Student: The target is the YqzH-like protein from Bacillaceae: MKNLQDAFYNWLSIKVVSNARPNDKAAQETLAYFDAVLKEDYHVEKILQIEEKEDLYYVHYMHQGEKKSMRFPKELVDFMLQAIEKEPHKYPIIE

The starting minibinder is: QISIDEAEKELEKLYKKNAKKLNKKQTKRFKRQFRYLRLFVIEALYKGKFSFEEEKEMLEDFVERLYLQ

This is the structural model for those sequences.
């Protein structure tokens, strides 16, 4: 991860997975790592919401005392969930 | 950039190296999480965005931050 946008992309990719698999502790803990990177390394103060419009995700967040947003193509973000769903036997849910 | 087959071999080495730092309970937990971490590495290589060394550093930081603090 070389910048804030890459860190948010990774965070969002696993966030989508965790939302689709709410009982998956491995996904939750992997999400916690990327959340820590955003907050500790990039000083993101709070993640407010994820908004879907058309073919984009918008992530709204507090950073440097300001409300900011980033946008990502859904096709790129959803790649990880789609890979898991293509071979679910490789990714058992462990509660 | 390395091939997917070479990356899989290197990922197995990284898994074993980092698992040696962990107790039995942590290793069981780490094994499940490594499947997701592997996807991040493979995606990064497909996109040509990161070197394998950068992904190796991310995996080691993951272990340090979540298990060894």
């Amino acid at each position: 991860m070389k910048n804030l946008q890459d860190a948010f992309y990774n965070w969002l990719s696993i966030k989508v997975v965790s939302n689709a698999r709410p009982n998956d502790k491995a996904a939750q803990e992997t999400l916690a790592y990327f959340d820590a990177v955003l907050k500790e390394d990039y000083h993101v103060e709070k993640i407010l919401q994820i908004e879907e419009k058309e073919d984009l995700y918008y992530v709204h967040y507090m950073h440097q005392g300001e409300k900011k947003s980033m946008r990502f193509p859904k096709e790129l973000v959803d790649f990880m969930l789609q890979a898991i769903e293509k071979e679910p036997h490789k990714y058992p849910i462990i509660e | 950039q390395i091939s997917i087959d070479e990356a899989e071999k290197e990922l197995e080495k990284l898994y074993k190296k980092n698992a040696k730092k962990l107790n039995k309970k942590q290793t069981k937990r780490f094994k499940r999480q490594f499947r997701y971490l592997r996807l991040f590495v493979i995606e990064a290589l497909y996109k040509g965005k990161f070197s394998f060394e950068e992904e190796k550093e991310m995996l080691e930081d993951f272990v340090e931050r979540l298990y060894l603090q």

Tutor: Every structure and binding outcome here is computed by a model rather than measured.

Student: What does Y36->W/F40->Q/K47->L do to the binder?

Tutor: It is strongly disfavored by the calculation, which finds no reliable complex. Binder Y36 originally lies against target I14, A26, A27 and I84 and hydrogen-bonds to R21 and D24. Binder F40 touches target N10, I14, F34 and M80, while binder K47 hydrogen-bonds to target Y9. Tryptophan lacks the hydroxyl, glutamine brings polarity to a greasy patch, and leucine's side chain cannot hydrogen-bond. Any could contribute.

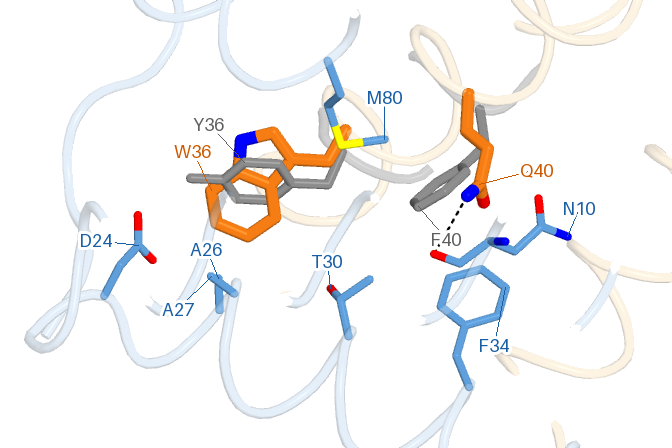
Y36->W/F40->Q near target D24, A26, F34 and M80, with old side chains gray, new ones orange and target residues blue. Each close-up shows one of several predicted models, with close polar atoms joined by dashes; the description keeps to bonds found in a majority of the models.

Student: And R32->F/E54->R/D61->G?

Tutor: This mutant is predicted to be very damaging, and its placement is uncertain. Binder E54 forms a salt bridge with target K2, which arginine would probably repel. The replacements also remove the side chains touching target I94 and Y33, and glycine may loosen the binder's third helix.

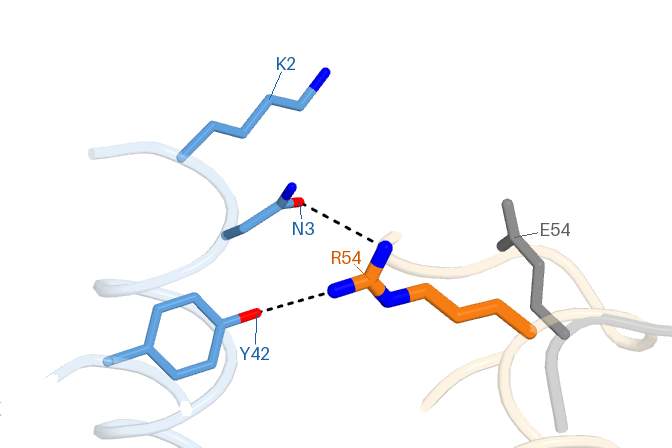
E54->R with target K2, N3 and Y42.

Student: How about L39->I/F50->A?

Tutor: The pair is predicted to be harmless, without a real gain. Binder I39 meets the same target residues as leucine: M80, I84 and Y91. Alanine gives up the binder loop's contacts with target M1, K2 and D6, suggesting these are dispensable, though binder L37 newly reaches target F34. The starting design remains the current lead.

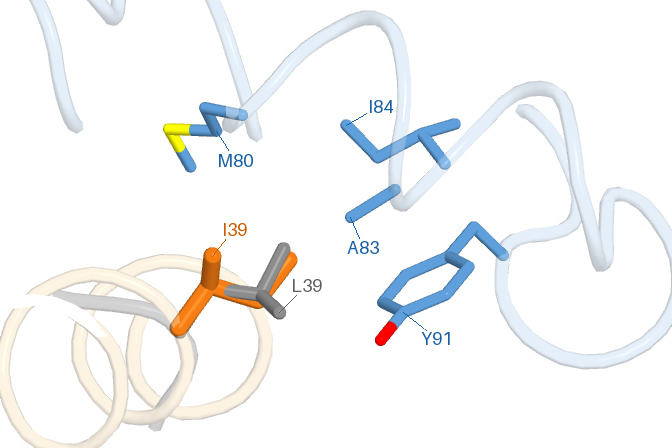
L39->I with target M80, A83, I84 and Y91.

Student: What happens with Y36->F/D61->A?

Tutor: Binding is far less likely, by the model, and no dependable arrangement emerges. Phenylalanine keeps the ring but lacks the hydroxyl for bonding to target R21 and D24, while alanine cannot replace aspartate's hydrogen bond to target Y33. These polar links may help position the binder, but their effects cannot be separated.

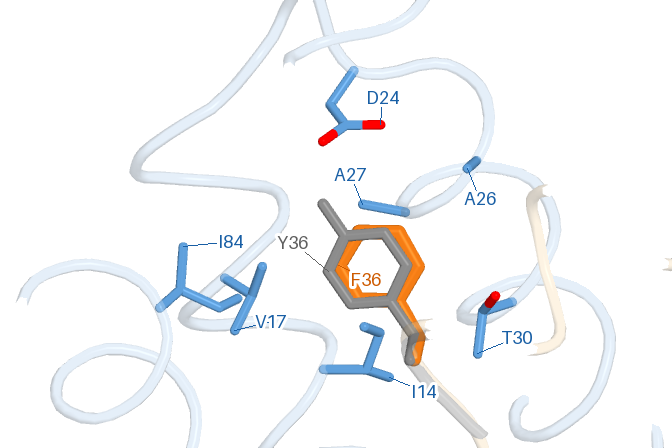
Y36->F with target I14, D24, A26 and I84.

Student: What about L37->T/E54->Q?

Tutor: The calculation strongly disfavors it and cannot settle on a complex. Glutamine lacks the charge that pairs binder E54 with target K2. Binder L37 only grazes target T30, but threonine is more polar and less suited to helices, so it could disturb the binder's fold.

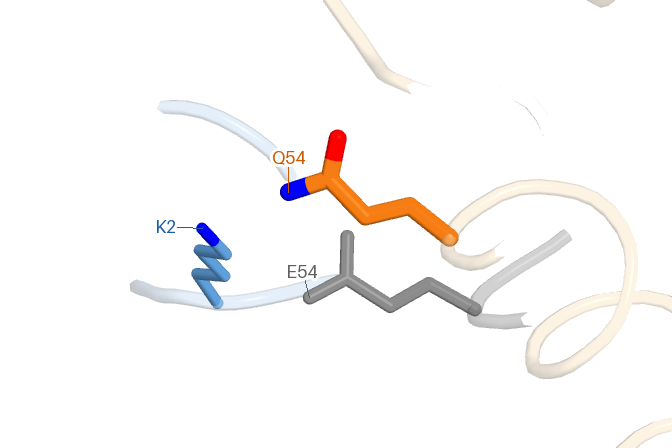
E54->Q beside target K2.

Student: And F40->P/F62->L?

Tutor: These replacements are predicted to be harmful. Proline loses all of phenylalanine's steady contacts around target F34 and M80, and may distort the binder's second helix, where Q33 also lets go of target A26 and E29. Binder L62 keeps target Y33 but loses T30.

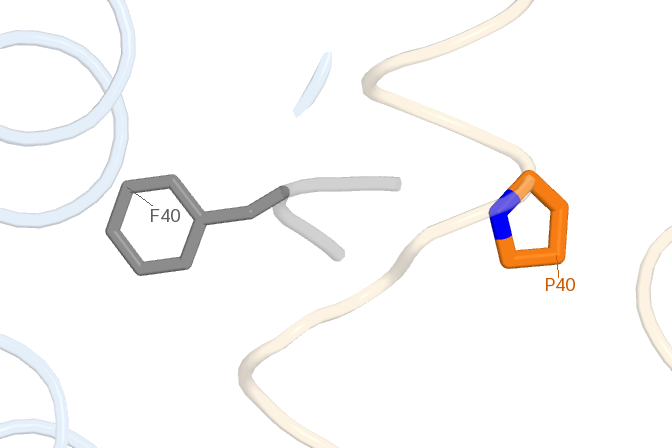
F40->P, with the old binder overlaid on the new pose and no target residue near enough to draw.

Student: What does Q33->I/F62->L give?

Tutor: It is favored by the calculation and becomes the current lead. Binder Q33 touched target A26 and hydrogen-bonded to E29. Isoleucine instead rests against target E29 and T30, perhaps covering the spot on T30 that the smaller binder L62 vacates. Binder R32 also shifts from target I94 to K25 and A26, forming a salt bridge with E29. Since both this mutant and the previous one carry L62, proline looks the likelier cause of that earlier loss.

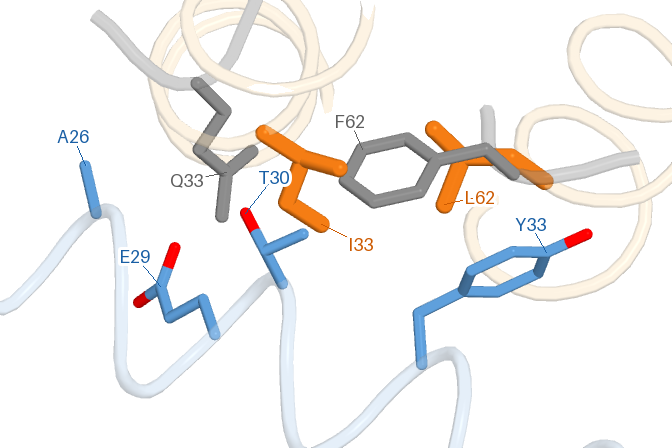
Q33->I/F62->L with target A26, E29, T30 and Y33.

Student: From there, what about R32->H/D61->E?

Tutor: This one is less likely to bind, by the model. Histidine still touches target E29, but is mostly uncharged and loses the salt bridge. The longer binder E61 drops aspartate's hydrogen bond to target Y33 while staying near the like-charged target D41. Binder Y36 also loses its bond to target R21.

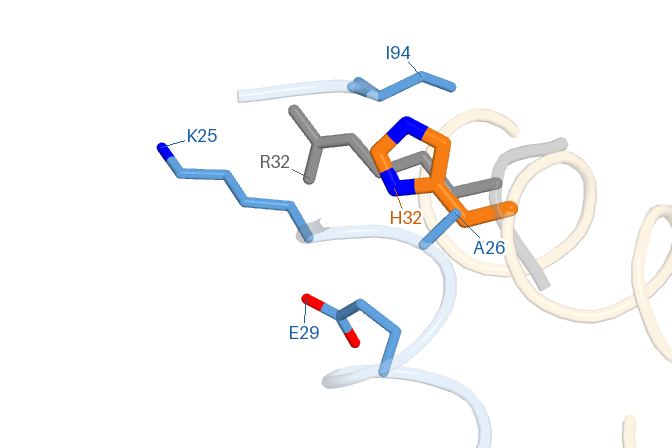
R32->H with target K25, A26, E29 and I94.

Student: And R32->E/L62->W?

Tutor: The prediction is that it is damaging. Reversing the charge removes the salt bridge to target E29, and binder I33 loses target E29 and T30. Tryptophan reaches target T30 as well as Y33, yet the mutant still falls behind. Both setbacks involving binder position 32 fit a preference for positive charge, although neither isolates it.

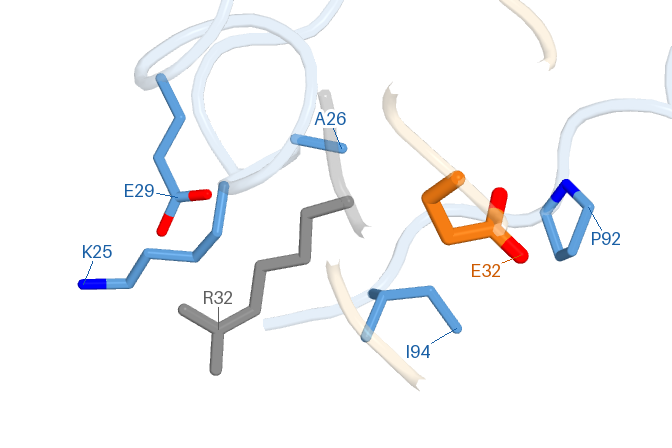
R32->E with target K25, A26, E29 and I94.

Student: How does R35->I/F40->L/E54->D fare?

Tutor: It is predicted to be advantageous, so it becomes the current lead. Binder position 35 moves from target I94 to Y91, whose ring suits a nonpolar partner. Binder L40 keeps phenylalanine's contacts with target N10, F34 and M80, so a ring seems unnecessary there. Binder D54 makes a salt bridge with target K2, which glutamate merely touched in the previous lead. No single replacement can take the credit.

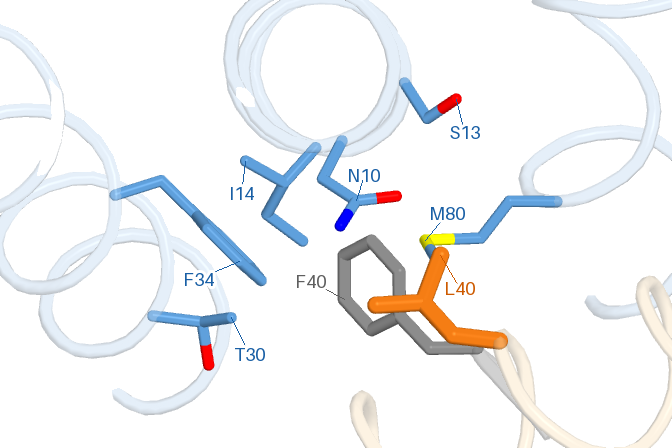
F40->L with target N10, I14, F34 and M80.

Student: What about K28->E/L40->I?

Tutor: The calculation favors this pair, and both replacements enter the current lead. The contacts do not explain why: binder position 28 has no lasting target partner either way, and I40 meets target N10, F34 and M80 just as leucine did. Isoleucine's branching may fit better, or the charge change may act indirectly.

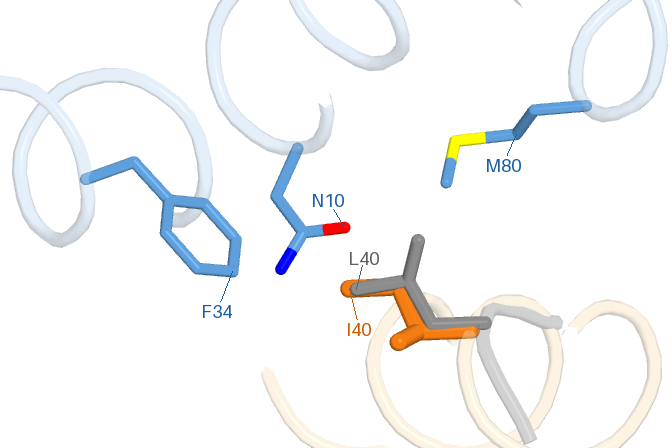
L40->I with target N10, F34 and M80.

Student: And E12->D/I40->L/I42->L?

Tutor: It is predicted to be harmful. Binder L42 gains target F79, and binder Y46 gains target E75 and L76, but binder K47 loses its hydrogen bond to target Y9. Leucine at 40 keeps the same partners, so the result fits a subtle preference for isoleucine. However, binder D12, away from the interface, could also weaken its helix.

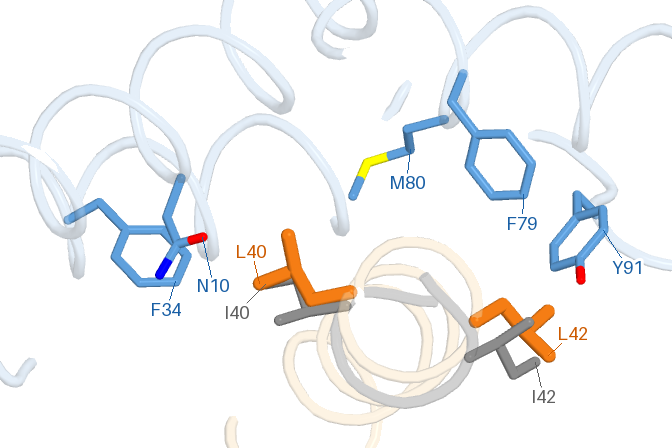
I40->L/I42->L with target N10, F34, F79 and M80.

Student: What comes of R29->K/E43->R?

Tutor: It is predicted to be tolerated, about level with the current lead, which stays. Binder R43 keeps glutamate's contacts with target Y9 and F79 and adds hydrogen bonds to N10 and S13. Possibly offsetting that, lysine at 29 touches target E29 without arginine's salt bridge, binder K47 loses target Y9, and binder Y36 loses target M80.

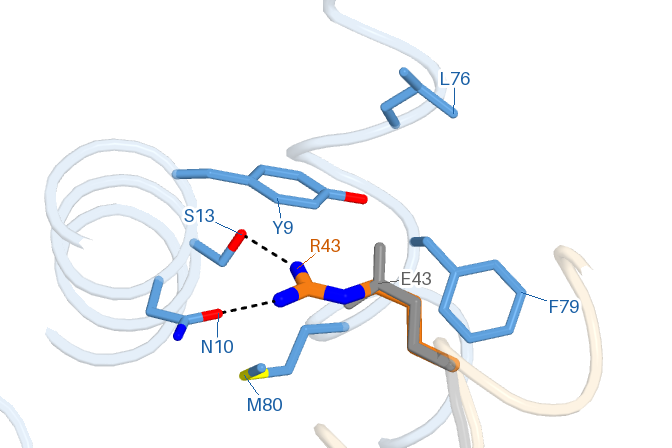
E43->R with target Y9, N10, S13 and F79.

Student: And L39->I/E43->R?

Tutor: Together they are predicted to be severely damaging. Binder I39 still meets target M80, I84 and Y91. Binder R43 bonds to target N10 and S13 but no longer to Y9, and binder K47 and Y36 again lose target Y9 and M80, respectively. Each replacement has appeared in a tolerated mutant, and these contacts do not account for so large a drop.

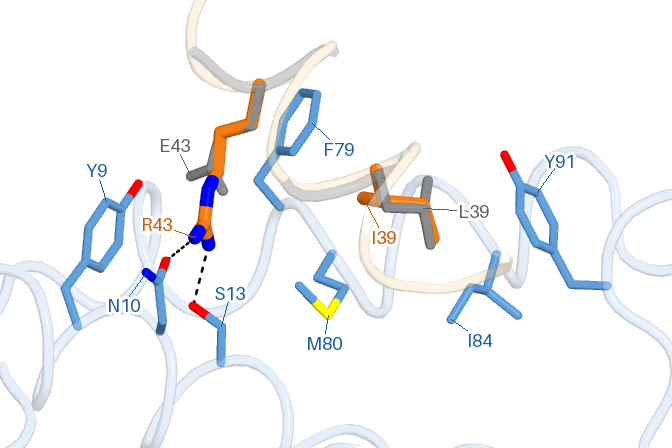
L39->I/E43->R with target Y9, N10, M80 and Y91.

Student: What about V41->N/F52->L?

Tutor: By the model, this mutant is much less likely to bind. Neither binder position holds a steady target contact before or after, so the interface offers no explanation. A polar asparagine and a smaller leucine might weaken the packing between the binder's own helices.

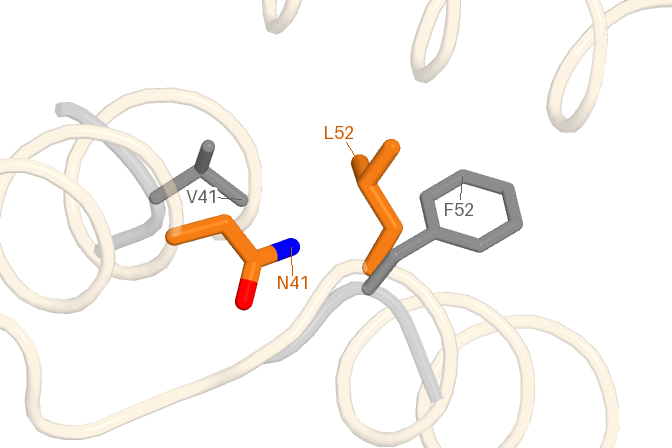
V41->N/F52->L, with no target residue within drawing range.

Student: And N18->L/E43->R/L66->I?

Tutor: The calculation neither favors nor disfavors it, so the current lead stands. Binder positions 18 and 66 have no persistent target partners before or after. Binder R43 again trades the hydrogen bond to target Y9 for bonds to N10 and S13, while binder R29 loses its salt bridge and K47 its hydrogen bond. Losing the bonds to target Y9 therefore cannot alone explain the large drop with L39->I/E43->R.

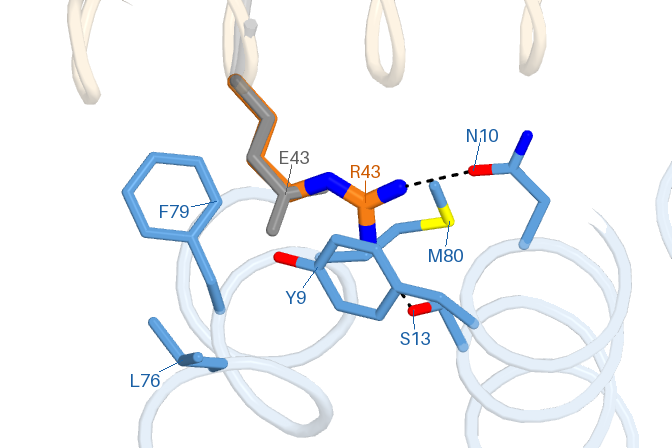
E43->R with target Y9, N10, S13 and L76.

Student: Which design is best overall?

Tutor: The one carrying K28->E/Q33->I/R35->I/F40->I/E54->D/F62->L, which is strongly favored over the start and has a confidently predicted interface. Its sequence is: QISIDEAEKELEKLYKKNAKKLNKKQTERFKRIFIYLRLIVIEALYKGKFSFEDEKEMLEDLVERLYLQ

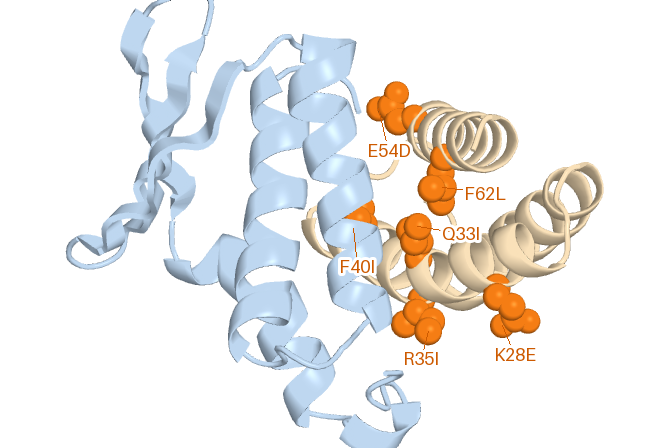
The whole final complex, with the target pale blue, the binder pale orange and side chains differing from the start as orange spheres.

Student: So what does this target want from a binder?

Tutor: The predictions favor a largely nonpolar face on the binder's second helix: I33 against target T30, I35 against Y91, L39 against M80 and I84, and I40 against F34 and M80. Among these sits binder Y36, its ring contacting target I14, V17 and I84, and its hydroxyl suited to bonding with D24. From the third helix, binder M58, D61 and L62 engage target Y33.

Around that core, the favored design pairs opposite charges: binder R29 and R32 with target E29, binder D54 with target K2, and binder R65 with target E40. Binder E43 and K47 hydrogen-bond to target Y9, and arginine at 43 brings no predicted gain.

The predictions argue against replacing binder Y36, R32 or D61, removing the negative charge at 54, putting proline or glutamine at 40, or disturbing hydrophobic residues that may support the fold. Since every mutant combines replacements, each of these preferences is an inference.